# Reading an arginine-rich surface: mutations in a helical minibinder

The target is a DUF2218 domain-containing protein from Kribbella. The site poses a mixed chemical problem. Several arginines give it a strong positive charge, yet between them lie a tyrosine, a leucine and two histidines, and a proline-glycine loop borders one side. A binder has to answer the charge without neglecting the flatter, greasier patches.

Everything below, structures and outcomes alike, is computed rather than measured: plausible predictions from a structural model that no experiment has checked.

Target sequence: MPALEAHVETPRADRYRSQLTSHLSHGPGGLQVVSESADELVVDLGTATWTIRSTPDHLILHLEADDPGALEQQSTRVAHRVEQLGRRDSLAVVWAAVG

Starting binder, a 90-residue helical minibinder: SEEEEEEELEKELKKLFMKFLNRLEKVLDKEDKRFIRYLKSKVEKMDADDLINEVLFVLDKYKDEGEVFSEKEVKEAAKLIKKLIKKINQ

Co-folded model of the target and the binder:
């Protein structure tokens, strides 16, 4: 299955993951939180699965989809969302292919 | 005092943010309106870190709703945020 991963360096990774959970739970429709744990959030985007993991110094984003076109489309959308929320820290999402 | 100044800066930013959120609620469609109502319910409880992040997020996400944000108010929000970041990072 095609997949992309990004490692975003920030000392506020836990805070960003928590704020993402809050936005996705109460924001405009189309996104569903599949699971949530102390350091991981999994989101169903319909055409892709988005996994957000936090460590003390990184926000780790994983995106996978059956369709390469959907993967690229969703990768742009989720990167933009993370960058909007992380404007204070100038967060930048740079995707790398997995596998 | 420094403590009183910090509290006043946070209070001023919350006040300005509520003004933005009230205006956005009037012009946005159902889904965005629901999100704005959620944010309004949380403003009072936000710590300075969350407040800064949410204000910047809202300004960027809804930047094309130009009638909501005057240039003067955006500059004032930016000034308050800059001062708050400086205080938190100490």
């Amino acid at each position: 299955m095609p997949a992309l991963e990004a490692h975003v360096e920030t000392p506020r990774a836990d805070r960003y993951r928590s704020q993402l959970t809050s936005h996705l739970s109460h924001g405009p429709g189309g996104l569903q939180v599949v699971s949530e744990s102390a350091d991981e959030l999994v989101v169903d985007l319909g055409t892709a699965t988005w996994t957000i993991r936090s460590t003390p110094d990184h926000l780790i984003l994983h995106l996978e989809a059956d369709d390469p076109g959907a993967l690229e489309q969703q990768s742009t959308r989720v990167a933009h969302r993370v960058e909007q929320l992380g404007r204070r820290d100038s967060l930048a999402v740079v995707w790398a292919a997995v596998g | 005092s420094e403590e009183e100044e910090e509290e006043e800066l946070e209070k001023e930013l919350k006040k300005l943010f509520m003004k933005f959120l009230n205006r956005l609620e009037k012009v946005l469609d159902k889904e965005d309106k629901r999100f704005i109502r959620y944010l309004k319910s949380k403003v009072e409880k936000m710590d300075a870190d969350d407040l800064i992040n949410e204000v910047l997020f809202v300004l960027d996400k809804y930047k094309d709703e130009g009638e909501v944000f005057s240039e003067k108010e955006v500059k004032e929000a930016a000034k308050l945020i800059k001062k708050l970041i400086k205080k938190i990072n100490q």

In the starting model, binder helix 2 lies near the target's His23, His26 and Pro28. Binder helix 3 and the loop before it face the target's Arg15, Arg87 and Arg88, with Asp47, Asp49, Asp50 and Asp60 all forming salt bridges. Each variant below is compared with the incumbent, the best design so far.

## Asn53→Ile

Binder residue 53 sits on helix 3, where Asn53 hydrogen-bonds to and packs against the target's Gln19. Variant Asn53→Ile: predicted target affinity versus the incumbent is higher. Ile53 now touches the target's Tyr16, Gln19, Leu85 and Arg88. The likely reason is that a greasy side chain suits this mostly nonpolar pocket better than an amide. The mutation is carried forward.

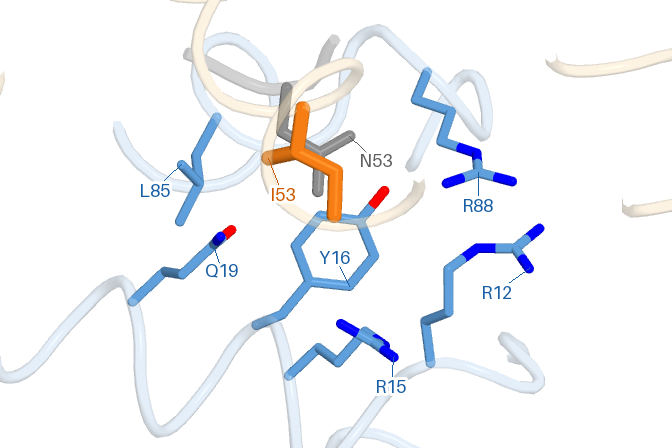
Asn53→Ile, with the old side chain in gray, the new one in orange and target residues Arg12, Arg15, Tyr16, Gln19, Leu85 and Arg88 in blue. In every panel, a dashed line is a polar contact in that particular model; a bond that most other predictions lack is treated as absent in the text.

## Asp49→Trp

Asp49, on helix 3, forms salt bridges with the target's Arg15 and Arg88, and its backbone hydrogen-bonds to Arg88. By the model's reckoning, the Asp49→Trp variant is a far weaker binder than the incumbent, which stays. No dependable placement emerges, so Trp49's contacts cannot be read. Losing a negative charge between two arginines probably matters.

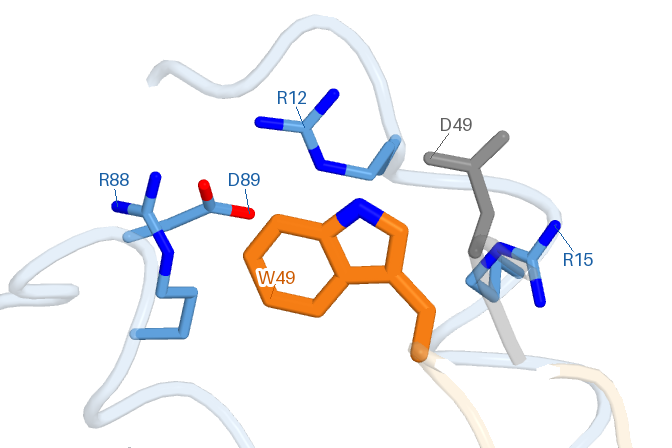
Asp49→Trp, shown with target residues Arg12, Arg15, Arg88 and Asp89.

## Glu31→Trp/Asp60→Lys

Glu31, on helix 2, packs against the target's Pro28, and its side chain hydrogen-bonds to the backbone of Gly29. Asp60, on helix 3, pairs with Arg87 and hydrogen-bonds to Gln84. With both mutations, target binding is predicted to be severely diminished, and the incumbent stays. The model finds no trustworthy pose. Lys60 would set positive charge against Arg87, a plausible problem, but the pair cannot show which mutation does the damage.

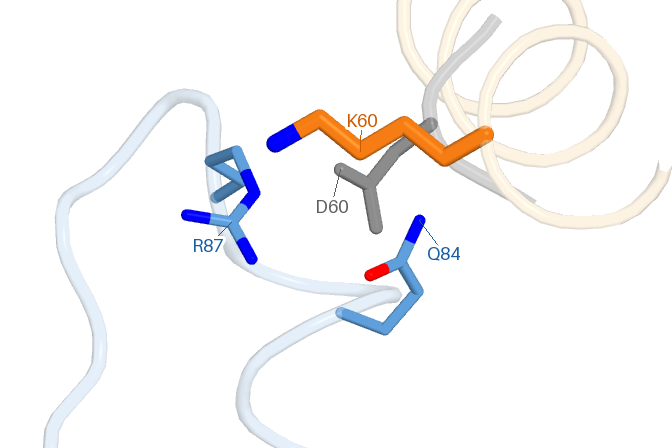
Asp60→Lys, shown with target residues Gln84 and Arg87.

## Phe57→Tyr

Phe57, on helix 3, packs against the target's His23, Gln84 and Leu85. Relative to the incumbent, Phe57→Tyr is not predicted to alter the association with the target appreciably, and it is not carried forward. Tyr57 keeps all three contacts. The shared aromatic ring probably does the work, with the added hydroxyl gaining nothing visible.

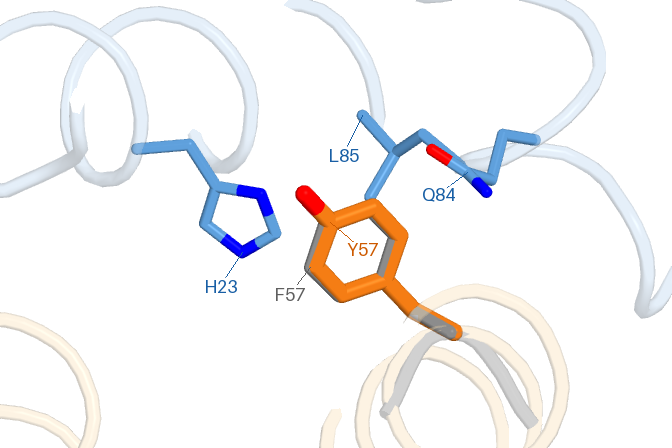
Phe57→Tyr, shown with target residues His23, Gln84 and Leu85.

## Phe35→Met

Phe35, on helix 2, packs against the target's His23, His26, Gly27 and Pro28. A note on Phe35→Met: predicted binding goes down, by a wide margin, and the incumbent remains. Met35 has no reliable pose from which to read contacts. A flexible, non-aromatic chain may be a poor substitute for the phenyl ring here.

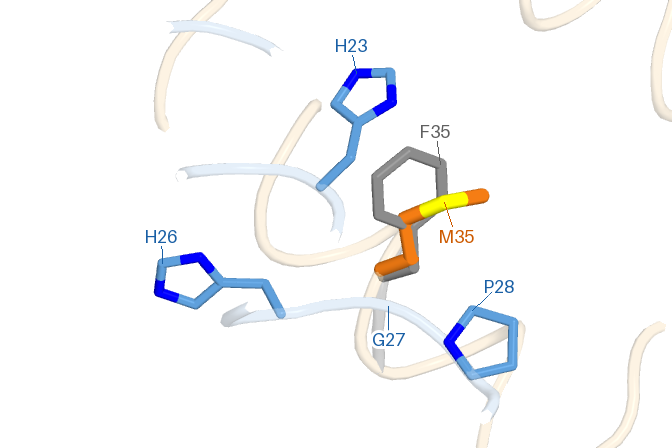
Phe35→Met, with the variant laid onto the earlier design's pose beside target residues His23, His26, Gly27 and Pro28.

## Ile53→Asp

This variant returns to position 53, where Ile53 touches the target's Tyr16, Gln19, Leu85 and Arg88. For binding to the target, Ile53→Asp is predicted to be harmful, so Ile53 stays. Asp53 does gain salt bridges with Arg12 and Arg88, but the neighboring Asp49 loses its own with Arg15. The new charge pairs apparently do not repay the lost nonpolar contact.

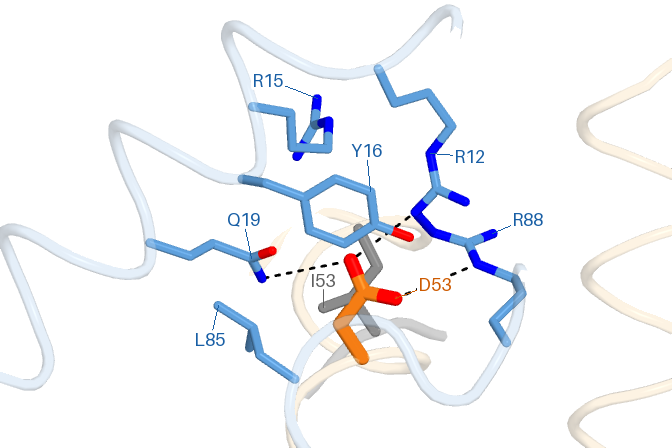
Ile53→Asp, shown with target residues Arg12, Arg15, Tyr16, Gln19, Leu85 and Arg88.

## Ala48→Gln

Ala48, at the start of helix 3, only grazes the target's Arg88. Variant Ala48→Gln: predicted target affinity versus the incumbent is similar, and the incumbent is kept. Gln48 makes the same marginal contact. A longer polar side chain seems to find nothing to hold at this edge.

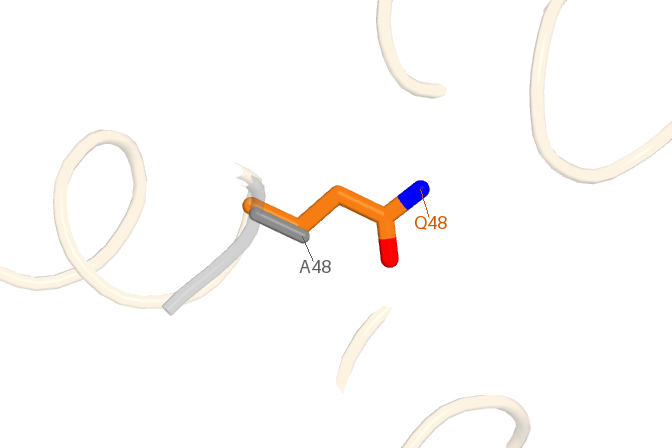
Ala48→Gln, where no target residue is close enough to be drawn.

## Asp50→Leu/Leu56→Lys

Both positions are on helix 3. Asp50 forms a salt bridge with the target's Arg15 and hydrogen-bonds to Gln19; Leu56 packs against Arg87 and Arg88. By the model's reckoning, the double variant is a far weaker binder than the incumbent, which is retained. Its pose is too uncertain to give contacts. One mutation removes a negative charge and the other adds a positive one, both unpromising beside arginines, but their effects cannot be separated.

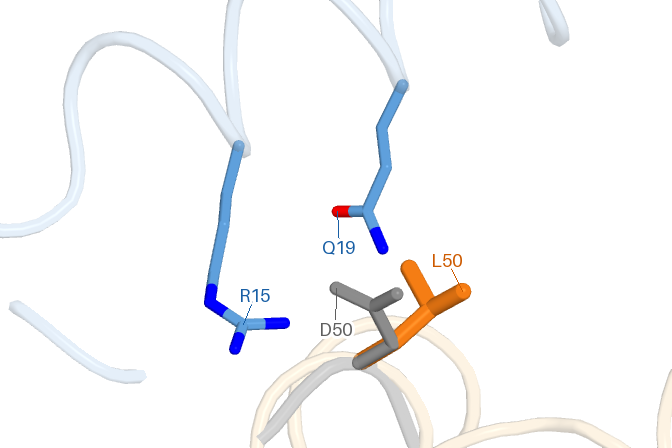
Asp50→Leu, with the variant laid onto the earlier design's pose beside target residues Arg15 and Gln19.

## Glu54→Asn

Glu54, on helix 3, packs against and hydrogen-bonds to the target's His23. With Glu54→Asn, target binding is predicted to be enhanced. Asn54 hydrogen-bonds to both Gln19 and His23. A short, neutral amide probably suits these two polar neighbors better than a longer, charged chain. Asn54 joins Ile53 in the new incumbent.

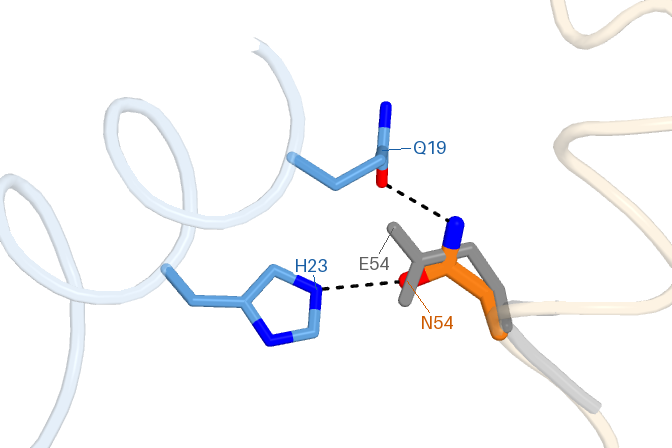
Glu54→Asn, shown with target residues Gln19 and His23.

## Glu31→Lys

Glu31 packs against the target's Pro28 and hydrogen-bonds to the backbone of Gly29. Relative to the incumbent, Glu31→Lys is predicted to leave the association with the target about the same, and it is not adopted. Lys31 still packs against Pro28 but loses the hydrogen bond. That bond therefore seems to contribute little.

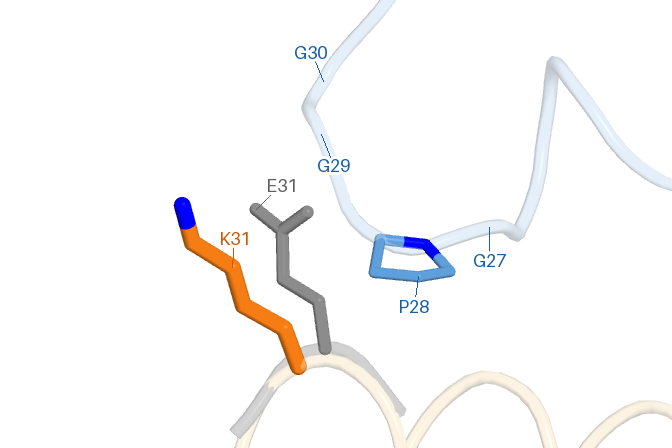
Glu31→Lys, shown with target residues Gly27, Pro28, Gly29 and Gly30.

## Asp50→Tyr

Here Asp50, the salt-bridge partner of the target's Arg15, changes alone. A note on Asp50→Tyr: predicted binding goes down sharply, and Asp50 stays. No confident arrangement shows what Tyr50 would touch. The loss of negative charge opposite Arg15 is the simplest explanation.

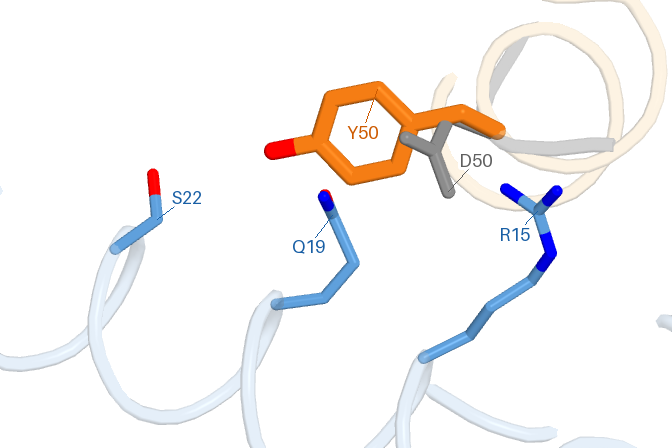
Asp50→Tyr, with the variant laid onto the earlier design's pose beside target residues Arg15, Gln19 and Ser22.

## Glu31→Asp/Ile53→Asp

Glu31 contacts the target's Pro28 and Gly29, while Ile53 packs against Tyr16, Leu85 and Arg88. For binding to the target, the pair is predicted to be harmful, and the incumbent stands. Asp31 keeps both of Glu31's contacts. Asp53 only brushes Arg15, Tyr16, Leu85 and Arg88, without a salt bridge. The lost nonpolar packing at 53 is the likelier cause, though the pair alone does not prove it.

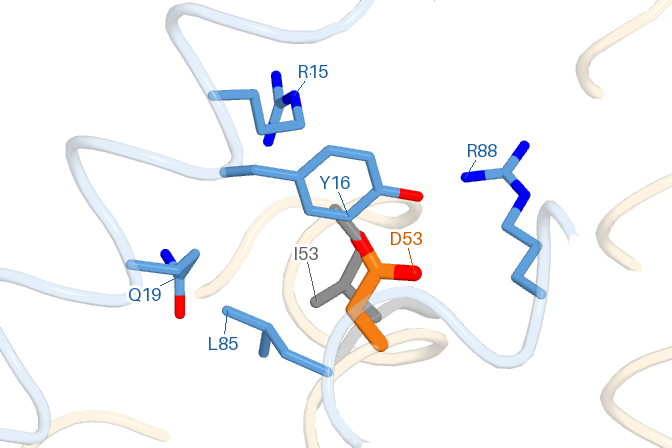
Ile53→Asp from the paired variant, shown with target residues Arg15, Tyr16, Gln19, Leu85 and Arg88.

## Asp49→Asn

Asp49 bridges the target's Arg15 and Arg88. Variant Asp49→Asn: predicted target affinity versus the incumbent is far lower, and Asp49 is kept. Asn49 has no settled pose. Because asparagine is close to aspartate in size and still polar, the missing negative charge is the likely culprit.

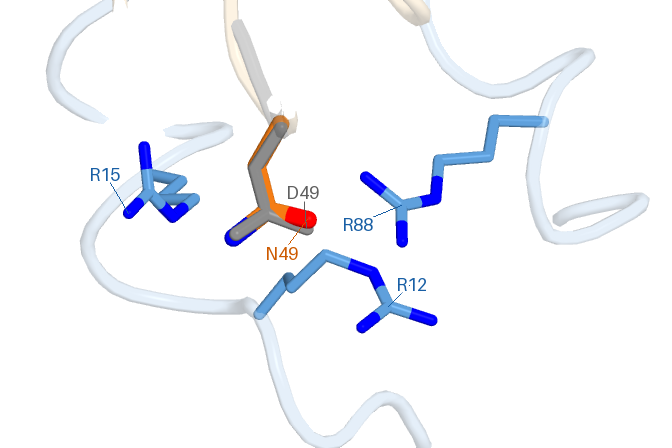
Asp49→Asn, with the variant laid onto the earlier design's pose beside target residues Arg12, Arg15 and Arg88.

## Tyr38→Arg

Tyr38, on helix 2, hydrogen-bonds to the target's Ser22 and packs against His26. By the model's reckoning, the Tyr38→Arg variant is a far weaker binder than the incumbent, which holds its place. The model cannot place Arg38 with confidence. Losing the aromatic ring beside His26 is a plausible cause.

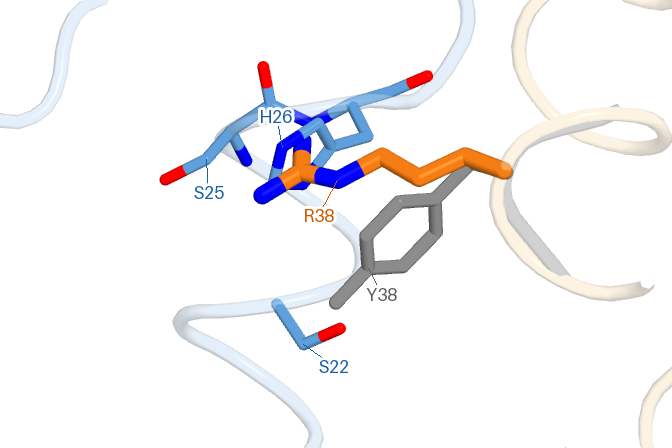
Tyr38→Arg, with the variant laid onto the earlier design's pose beside target residues Ser22, Ser25 and His26.

## Ile53→Met

Ile53 packs against the target's Tyr16, Leu85 and Arg88. With Ile53→Met, target binding is predicted to be diminished, and Ile53 remains. Met53 reaches Arg15, Tyr16, Gln19 and Leu85 but no longer Arg88, and Asp49 loses its backbone hydrogen bond to Arg88. Greasiness alone is evidently not enough; the compact shape of isoleucine may fit better.

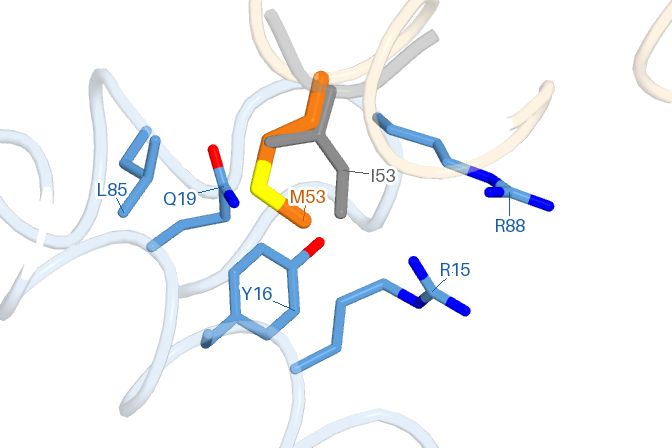
Ile53→Met, shown with target residues Arg15, Tyr16, Gln19, Leu85 and Arg88.

## Tyr38→Gln/Leu56→Trp

Tyr38 contacts the target's Ser22 and His26; Leu56 packs against Arg87 and Arg88. Relative to the incumbent, this pair is predicted to weaken the association with the target greatly, and neither mutation is adopted. No usable pose results. Gln38, like Arg38, lacks the aromatic ring, but the contribution of Trp56 remains unknown.

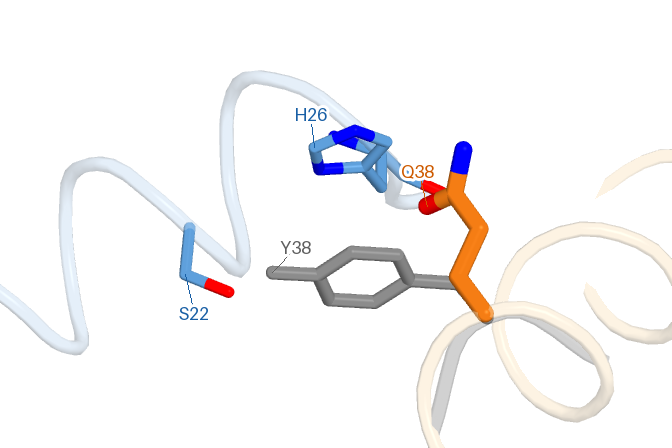
Tyr38→Gln, with the variant laid onto the earlier design's pose beside target residues Ser22 and His26.

## Phe35→Trp

Phe35 packs against the target's His23, His26, Gly27 and Pro28. A note on Phe35→Trp: predicted binding goes down, again by a wide margin, and Phe35 stays. Yet Trp35 touches the same four residues, and Asp60 even gains packing against Arg87. The contacts do not explain this result.

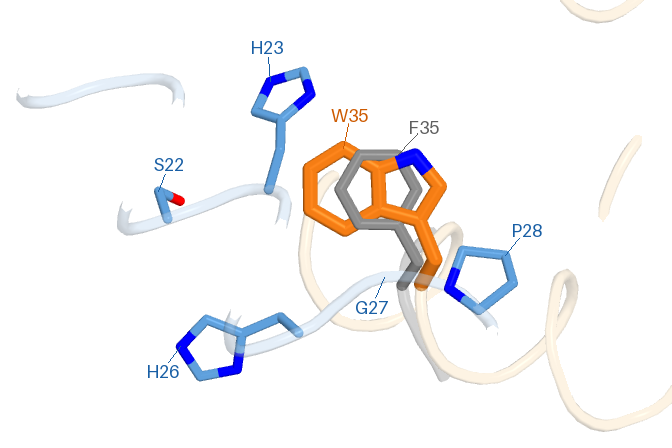
Phe35→Trp, shown with target residues Ser22, His23, His26, Gly27 and Pro28.

## Asp32→His/Ala78→Glu

Asp32, on helix 2, barely reaches the target's Pro28; Ala78, on helix 4, has no steady target contact. For binding to the target, the pair is predicted to be beneficial, and both mutations are carried forward. His32 packs against Pro28, while Glu78 still touches nothing steadily. Asp60 gains packing against Arg87, and Asp49 loses its backbone hydrogen bond to Arg88. The ring of His32 may help at Pro28, but the credit cannot be divided.

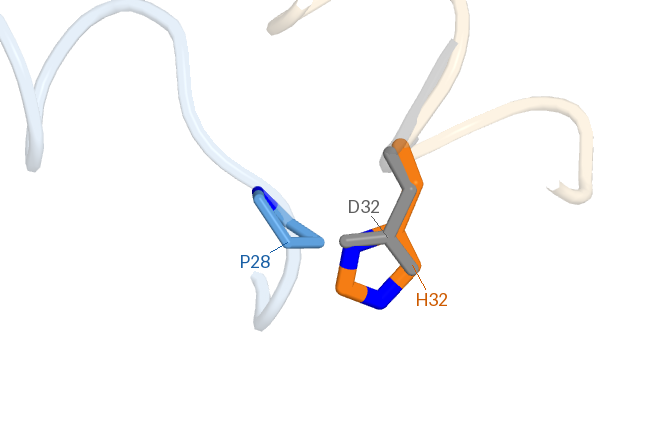
Asp32→His, shown with target residue Pro28.

## The final design

This last variant is the overall best, carrying Asp32→His, Asn53→Ile, Glu54→Asn and Ala78→Glu. It is predicted to bind far better than the starting design, with a confidently modelled interface.

Final binder sequence: SEEEEEEELEKELKKLFMKFLNRLEKVLDKEHKRFIRYLKSKVEKMDADDLIINVLFVLDKYKDEGEVFSEKEVKEAEKLIKKLIKKINQ

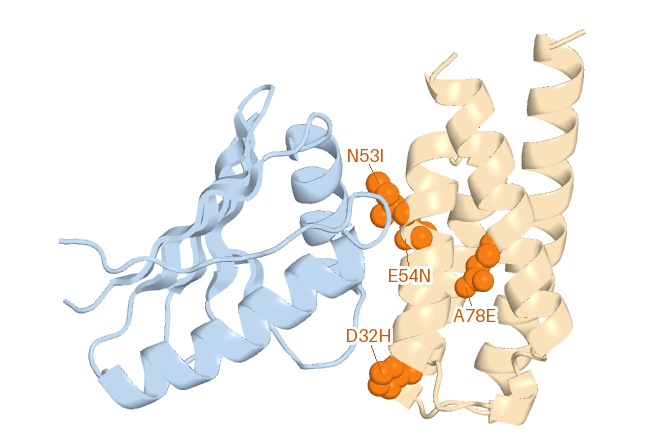
The whole final complex, with the target in pale blue, the binder in pale orange and the side chains that differ from the start as orange spheres.

## What this target wants from a binder

The predictions favor negative charge opposite the target's arginines. Asp49 and Asp50 carry this part of the interface, and no neutral replacement tried at either is tolerated. Asp60 probably belongs with them, though its mutation is tested only alongside another.

Between the charges, the predictions favor nonpolar contact. Position 53 wants isoleucine: asparagine, aspartate and methionine all fare worse. Position 57 accepts phenylalanine or tyrosine. Position 35 wants phenylalanine specifically, since neither methionine nor the larger aromatic tryptophan replaces it. Tyrosine is best kept at 38. Leu56 is best left alone, although its own share is never isolated.

At 54, a short neutral amide facing Gln19 and His23 is preferred to glutamate. Thus acid is not favored everywhere, even on a basic surface. Positions 31 and 48 look forgiving, at least toward lysine and glutamine respectively. Histidine at 32 is promising beside Pro28, but its benefit remains tied to glutamate at 78.

The main things to avoid are removing the acids that face Arg15 and Arg88, placing charge in the pocket at 53, and assuming that preserved contacts guarantee preserved binding.